The target is the glycine cleavage system H protein.

Target sequence: MTRDDLLYSKEHEWLSTDGTGTATVGITDYATQELGDVVFVSLPQVGQQVSAGTAIGEVESTKSVSDLFSPVSGTVTEVNEKLAEAPELVNSDPFGQGWLFKVEYTEEPTDLLGRQEYLALTAD

Starting minibinder sequence: GRLDVELLSKRELSDGFTFLVVRIRDTDIIINIIYRVEDDEVRELRVRIRAPNGEWIAYRGRVRGENFEPVTVDGIRISYDSYLDIVERLR

A model of the two together, with the target as the first chain:
């Protein structure tokens, strides 16, 4: 999968869907550049119900702590357990090994951006 | 009381910080430590502990123990001296 195939939120999250009702969520390279060195990620629990736009966790860098939001409503089915030991994967591979959690959803996400719309959002 | 830990990761960060990740040996308890050394002394210390149930316990404070109350995780007591000992052994 490529960055061009992803959906993006205004909270700088990306969402990849397999078309079957499961989505993978992470944060973008823009977000990681703004945060700096990521040292902790607080993820939701498997089985947790989440609502689009609600804070469900945190990403902490050496500079700041930011809320982690879900871009979609549903049930968390998986979390990236490797981030407990290697949170720097969020910096080094934000769209791959730095993924955060997966959600099984029943409603298509709304208010998300395509790649070009997202790049326009982060441009000056 | 010294905790027996295995080093999972050590990373040099910006502004002179070092990031350590250790596991308490034979447990699922992970301790993430951010520290900075000045004049051969640990000057900054921030800690997060991941309990076996996946919950994070966060501590932020000054070095020298003022904001580091002891915690017990899965029957194991972890204190300021624990974090300092880990850092001194691994820096």
């Amino acid at each position: 999968m490529t960055r061009d195939d992803l959906l993006y939120s205004k909270e700088h999250e990306w969402l990849s869907t397999d078309g079957t009702g499961t989505a993978t969520v992470g944060i973008t390279d823009y977000a990681t550049q703004e945060l700096g060195d990521v040292v902790f990620v607080s993820l939701p629990q498997v089985g947790q119900q989440v609502s689009a736009g609600t804070a469900i966790g945190e990403v902490e860098s050496t500079k700041s702590v930011s809320d982690l939001f879900s871009p979609v409503s549903g049930t968390v089915t998986e979390v990236n357990e490797k981030l407990a030991e290697a949170p720097e994967l969020v910096n080094s591979d934000p769209f791959g090994q730095g993924w955060l959690f997966k959600v099984e959803y029943t409603e298509e996400p709304t208010d998300l951006l395509g790649r070009q719309e997202y790049l326009a959002l982060t441009a000056d | 009381g010294r905790l027996d830990v295995e080093l999972l990761s050590k990373r040099e960060l910006s502004d002179g910080f070092t990031f350590l990740v250790v596991r308490i040996r034979d447990t699922d308890i992970i301790i993430n430590i951010i520290y900075r050394v000045e004049d051969d002394e640990v000057r900054e210390l921030r800690v997060r502990i991941r309990a076996p149930n996946g919950e994070w316990i966060a501590y932020r404070g000054r070095v020298r123990g003022e904001n580091f109350e002891p915690v017990t995780v899965d029957g194991i007591r972890i204190s300021y001296d624990s974090y300092l000992d880990i850092v001194e052994r691994l820096r």

All structures described here are computed, and the effect of each change is inferred from those predictions rather than measured.

## Step 1: Arg48 to valine

With valine in place of Arg48, the binder is predicted to hold the target about as firmly as the starting design, which remains the reference. Arg48, on the binder's fourth strand, rests against target Phe40 and forms salt bridges with target Glu58 and Glu60. Valine keeps only the Phe40 contact. That so little follows suggests that nonpolar packing matters more at this position than charge pairing.

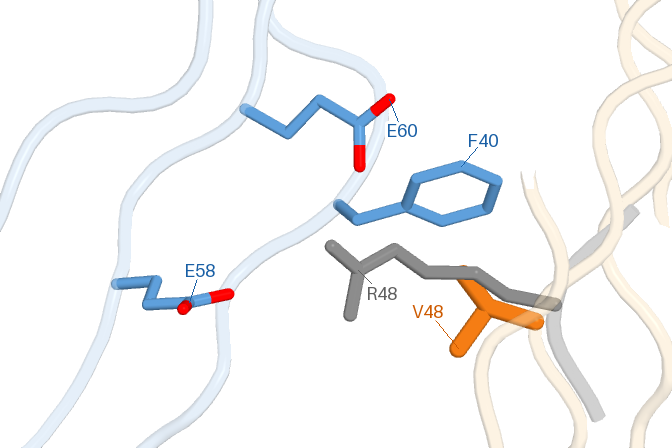
Valine in place of Arg48 beside target Phe40, Glu58 and Glu60, with the old side chain in gray, the new one in orange and the target's residues in blue. These views use one predicted model apiece and draw its polar contacts as dashes; the text counts only contacts that most of the models share.

## Step 2: Ile34 to tryptophan

In summary, tryptophan in place of Ile34 is a large predicted setback, and the reference is unchanged. Ile34, on the binder's third strand, makes a hydrophobic contact with Val39 on a target strand. The variant cannot be placed on the target with confidence, so its contacts are unknown. A plausible reading is that the indole ring is too bulky for a space that accommodates isoleucine.

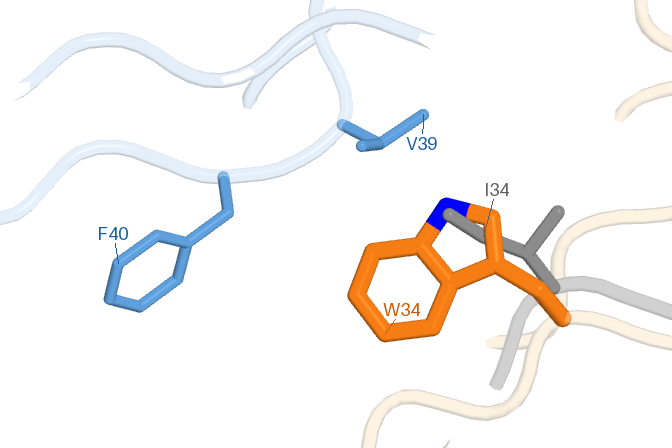
Tryptophan in place of Ile34, with target Val39 and Phe40.

## Step 3: Asn32 to glutamate

With glutamate in place of Asn32, the modelled complex seems far more loosely bound, and the change is discarded. Asn32, also on the third strand, hydrogen bonds to the backbone of target Val39, whereas the variant has no reliable binding arrangement. An amide can both donate and accept hydrogen bonds. A carboxylate can only accept them, and its charge may be costly to bury against the target's backbone.

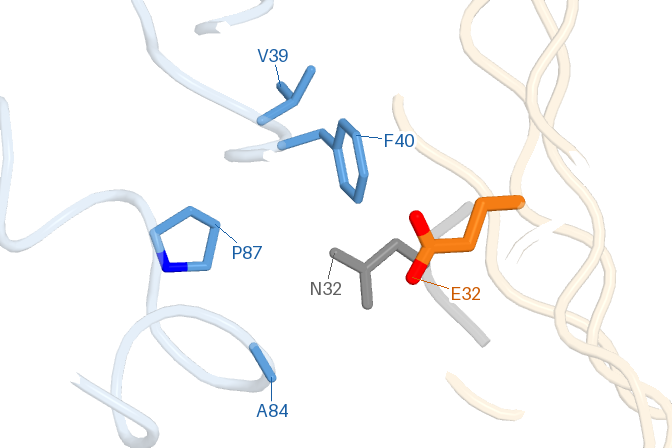
Glutamate in place of Asn32, with target Val39, Phe40, Ala84 and Pro87.

## Step 4: Trp56 to threonine

Predicted affinity is roughly maintained with threonine in place of Trp56, and the reference keeps its tryptophan. From the binder's fifth strand, the large ring reaches both Phe40 and Ala84 of the target. The much smaller threonine retains Phe40 alone, so in this design the reach to Ala84 appears dispensable.

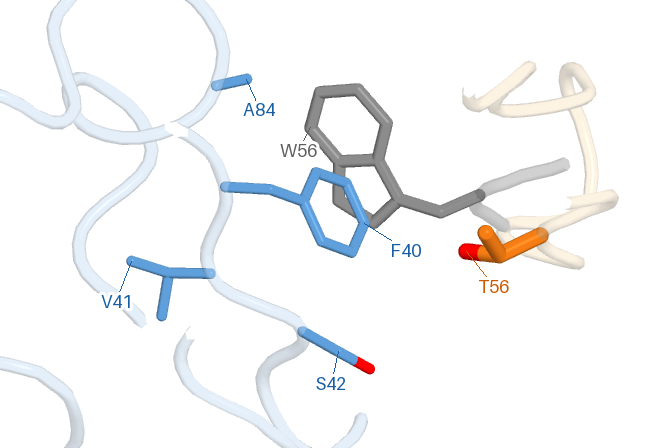
Threonine in place of Trp56, with target Phe40, Val41, Ser42 and Ala84.

## Step 5: Arg48 to phenylalanine

As far as predicted binding goes, phenylalanine in place of Arg48 is beneficial, and this variant becomes the reference. The ring gives up the salt bridges to target Glu58 and Glu60 and lies against Phe40 and Glu60. Since valine brings no gain here, the advantage probably comes from the broad aromatic surface more than from removing the charge.

Other contacts shift as well. Binder Phe17 now meets target Thr62, binder Arg46 gains a hydrogen bond to the backbone of target Ser61, and binder Asn32 transfers its hydrogen bond from the backbone of target Val39 to that of Ala84. These adjustments may contribute to the gain.

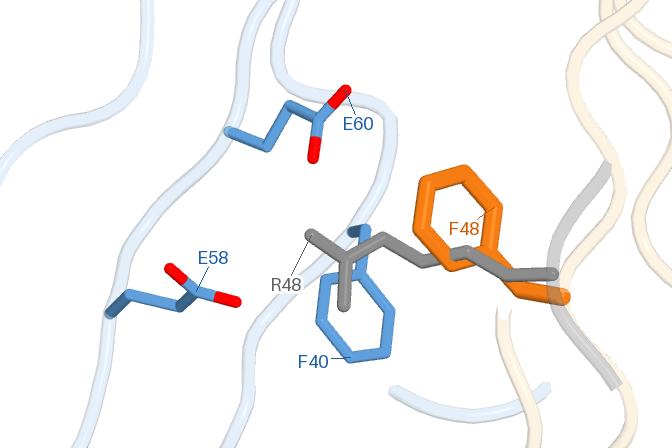
Phenylalanine in place of Arg48, with target Phe40, Glu58 and Glu60.

## Step 6: Arg11 to glycine

With glycine in place of Arg11, the binder is expected to hold the target less firmly, so arginine stays. In the reference, this first-strand residue leans on Glu88 in a helical part of the target. Glycine makes no lasting contact, and binder Phe19 also parts from target Val39. Besides removing a side chain that suits an acidic neighbour, glycine may make the strand more flexible.

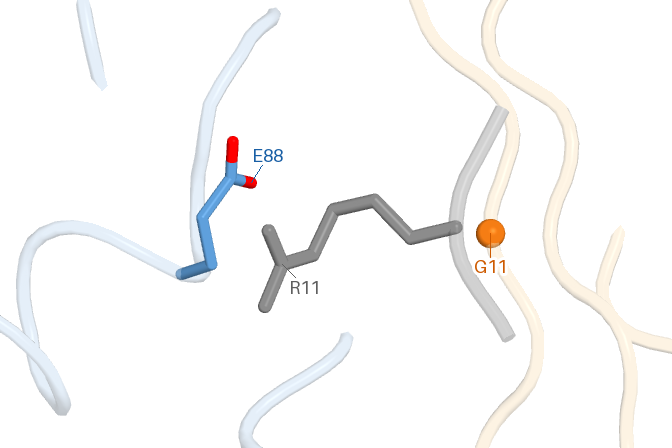
Glycine in place of Arg11, with target Glu88.

## Step 7: Asn32 to tryptophan

Tryptophan in place of Asn32 amounts to a large setback in computed binding and is not retained. The reference's asparagine hydrogen bonds to the backbone of target Ala84, while the variant yields no trustworthy model of the complex. Taken with the glutamate result, this suggests a site suited to a small, neutral polar group, with little tolerance for bulk or negative charge.

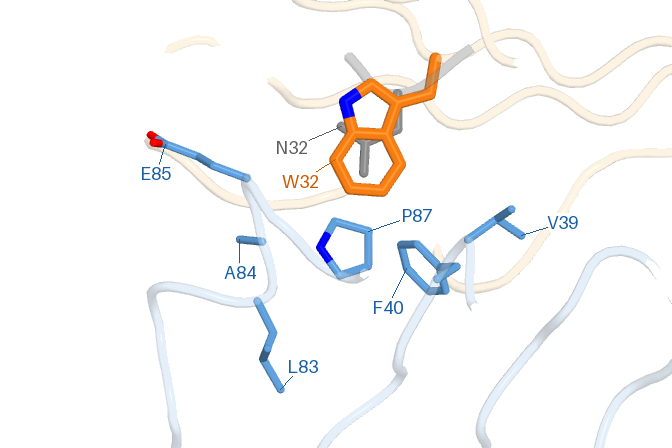
Tryptophan in place of Asn32, with target Val39, Phe40, Leu83, Ala84, Glu85 and Pro87.

## Step 8: Arg46 to leucine

With leucine in place of Arg46, the predicted complex seems about as tightly bound, and the reference stands. Arg46, on the fourth strand, forms a salt bridge with target Glu60, hydrogen bonds to the backbone of Ser61 and Thr62, and packs against Thr62. Leucine only grazes Glu60, and binder Leu13 loses its contact with target Thr62. The contacts do not explain why these losses cost so little.

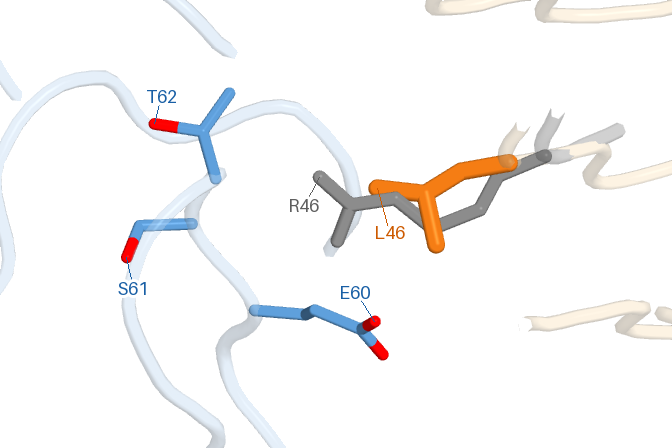
Leucine in place of Arg46, with target Glu60, Ser61 and Thr62.

## Step 9: Ile34 to glutamate

Relative to the reference, computed affinity decreases sharply with glutamate in place of Ile34, and the change is dropped. Isoleucine packs against target Val39, but how the variant would sit on the target is uncertain. The likely difficulty is that a carboxylate must shed water to approach valine, whose side chain offers neither a charge nor a hydrogen bond in return.

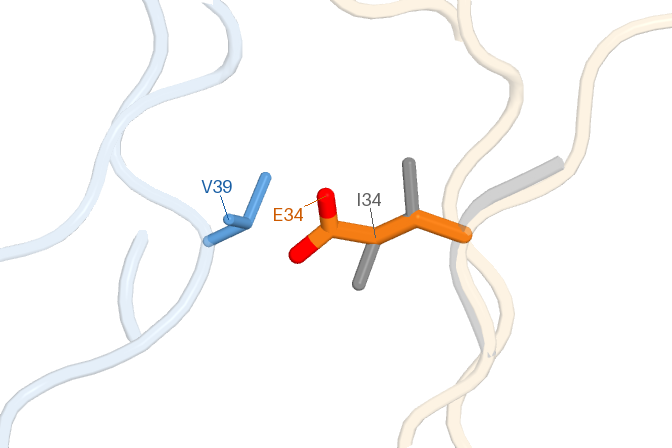
Glutamate in place of Ile34, laid onto the earlier design's pose, with target Val39.

## Step 10: Arg60 to tyrosine

For modelled binding, tyrosine in place of Arg60 is detrimental, and arginine is kept. Arg60, on the fifth strand, forms salt bridges with target Glu58 and Glu60 and lies along the latter. Tyrosine still touches Glu60 and hydrogen bonds to it, but the charge pairing disappears, as does the contact of binder Phe17 with target Thr62. A neutral hydroxyl appears to be a poor substitute for a positive charge here.

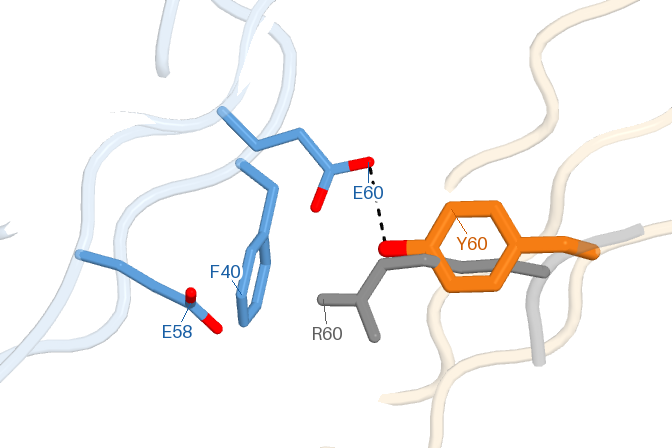
Tyrosine in place of Arg60, with target Phe40, Glu58 and Glu60.

## Step 11: Ile30 to leucine

With leucine in place of Ile30, the binder is predicted to hold the target far more firmly, and this variant becomes the reference. Isoleucine at this third-strand position contacts only target Glu85, whereas leucine covers both Ala84 and Glu85. The side chains are isomers, so the gain presumably reflects shape. Leucine branches farther from the backbone, which may let its methyl groups fit the helical surface more closely.

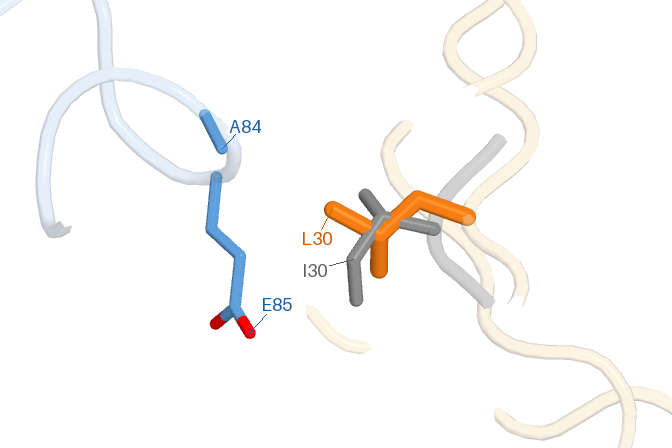
Leucine in place of Ile30, with target Ala84 and Glu85.

## Step 12: Ser14 to arginine

The predicted result of arginine in place of Ser14 is a setback, so serine remains. Ser14, on the first strand, engages target Asp37 through both backbone and side-chain hydrogen bonding. Arginine preserves the backbone bond and exchanges the other for a salt bridge. The contacts alone do not account for the decline, although the cost of ordering a long, flexible side chain may offset the new attraction.

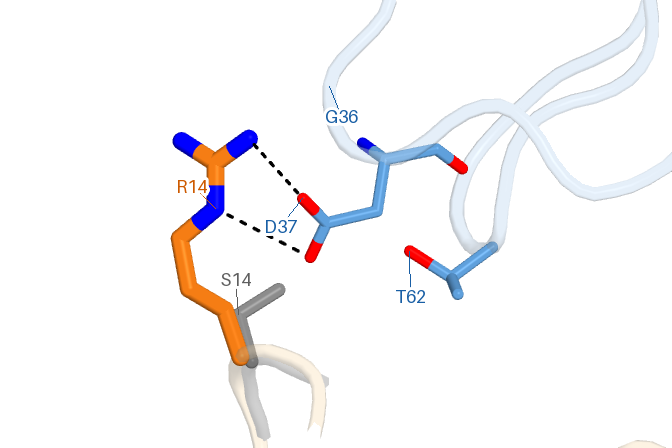
Arginine in place of Ser14, with target Gly36, Asp37 and Thr62.

## Step 13: Ile34 to leucine

With leucine in place of Ile34, the computed complex seems more tightly bound, and the change is carried into a new reference. Leucine keeps the contact with target Val39 and extends to Thr62. In addition, binder Phe48 now reaches target Val39, and binder Arg60 gains packing against target Glu60. Set beside tryptophan and glutamate, this result suggests that the position needs a medium-sized hydrophobic residue, with the branching pattern refining the fit.

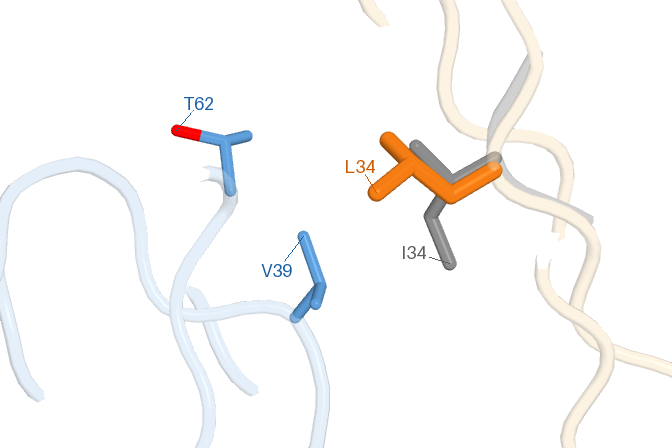
Leucine in place of Ile34, with target Val39 and Thr62.

## Step 14: Phe48 to isoleucine

Predicted affinity falls far below that of the reference with isoleucine in place of Phe48, and phenylalanine is retained. The ring spans target Val39, Phe40 and Glu60, while isoleucine reaches only Phe40. Binder Ser14 also loses its hydrogen bonds to target Asp37, and binder Arg46 its packing against target Thr62. Hydrophobicity alone seems insufficient: like valine, isoleucine lacks the broad face that may help seat the surrounding interface.

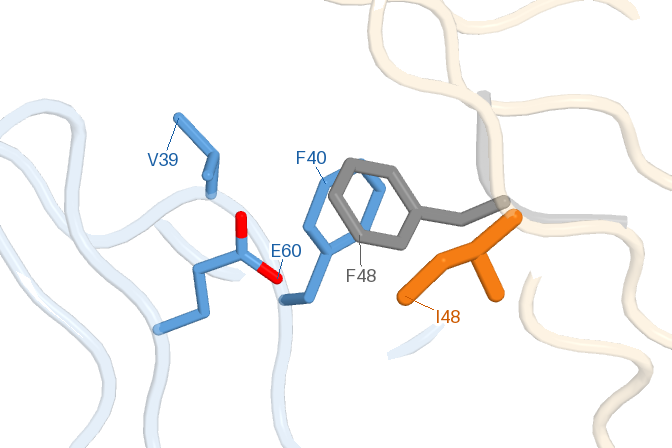
Isoleucine in place of Phe48, with target Val39, Phe40 and Glu60.

## Step 15: Trp56 to leucine

As far as expected binding goes, leucine in place of Trp56 is strongly detrimental, and it is not adopted. Leucine stays against target Phe40 but no longer reaches Ala84. Elsewhere, binder Leu13 leaves target Thr62, and binder Arg50 and Arg60 lose their salt bridges to target Glu81 and Glu58, respectively.

Threonine gives up the same Ala84 contact in the starting design without evident cost, so that loss alone is an unlikely explanation. The present interface may depend more on tryptophan, or leucine may be the more disruptive replacement; these variants cannot separate the possibilities.

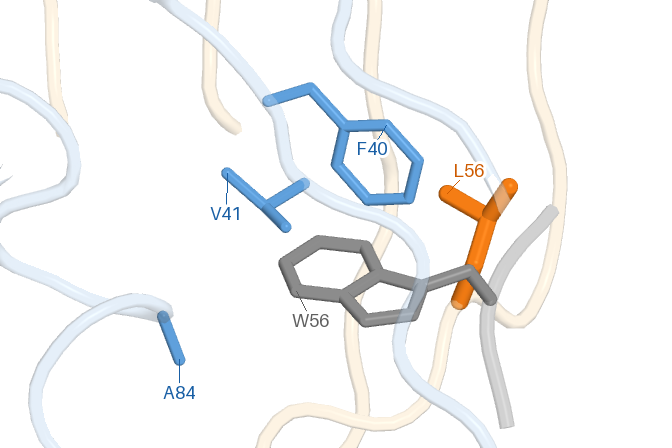
Leucine in place of Trp56, with target Phe40, Val41 and Ala84.

## Step 16: Ser14 to arginine, with Leu34 present

With arginine in place of Ser14, the binder is now predicted to hold the target about as firmly as the reference, which keeps serine. As before, the backbone hydrogen bond to target Asp37 persists and a salt bridge replaces the side-chain hydrogen bond. This time binder Leu13 also loses touch with target Thr62. The contacts do not explain the milder outcome, but in neither setting does the added charge bring a gain.

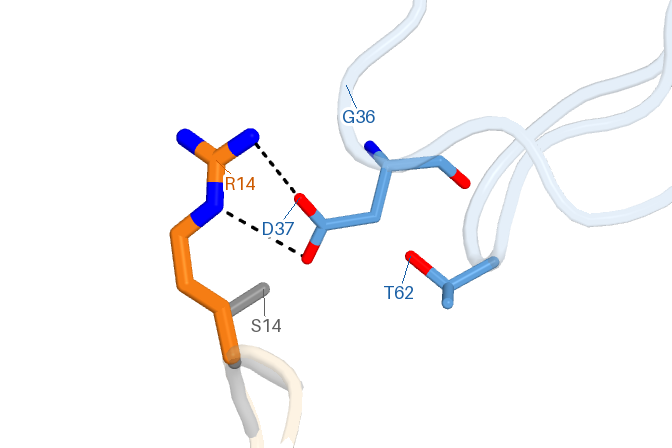
Arginine in place of Ser14, shown with target Gly36, Asp37 and Thr62.

## The final design and the target's preferences

The best design overall is the reference established in step 13, with leucine in place of Ile30, leucine in place of Ile34 and phenylalanine in place of Arg48. Its interface is modelled with confidence, and its predicted binding is far better than that of the starting design.

Final sequence: GRLDVELLSKRELSDGFTFLVVRIRDTDILINILYRVEDDEVRELRVFIRAPNGEWIAYRGRVRGENFEPVTVDGIRISYDSYLDIVERLR

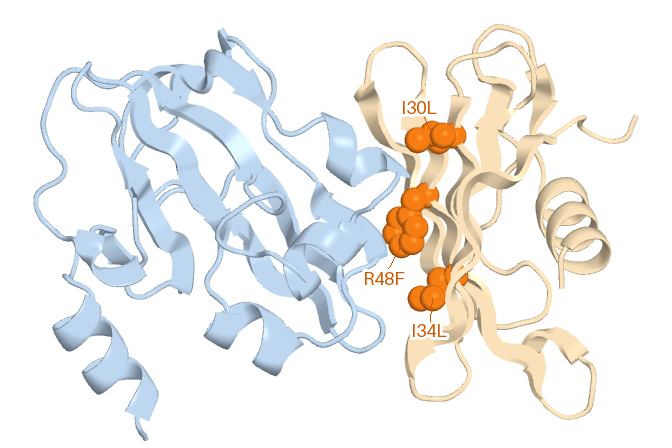
The whole final complex, with the target in pale blue, the binder in pale orange and the side chains that differ from the start as orange spheres.

The predictions favor a binder whose strands present closely fitted hydrophobic side chains to the target. Leucine at position 30 covers target Ala84 and Glu85, leucine at 34 meets target Val39 and Thr62, and phenylalanine at 48 spreads across target Val39, Phe40 and Glu60. Among these, binder position 32 is best left as a small, neutral asparagine that bonds to the target's backbone. Tryptophan is the safer choice at 56 once this packing is in place.

Around these residues, the predictions favor arginine at binder positions 11 and 60, facing target Glu88 and the Glu58 and Glu60 pair, respectively. Charge pairing is not rewarded everywhere, however: binder Arg46 can give way to leucine with little effect, and serine at 14 does at least as well as arginine. The changes they most strongly disfavor are a bulky ring or a negative charge at 32 or 34 and, in the final interface, a smaller aliphatic side chain in place of the aromatic ring at 48 or 56.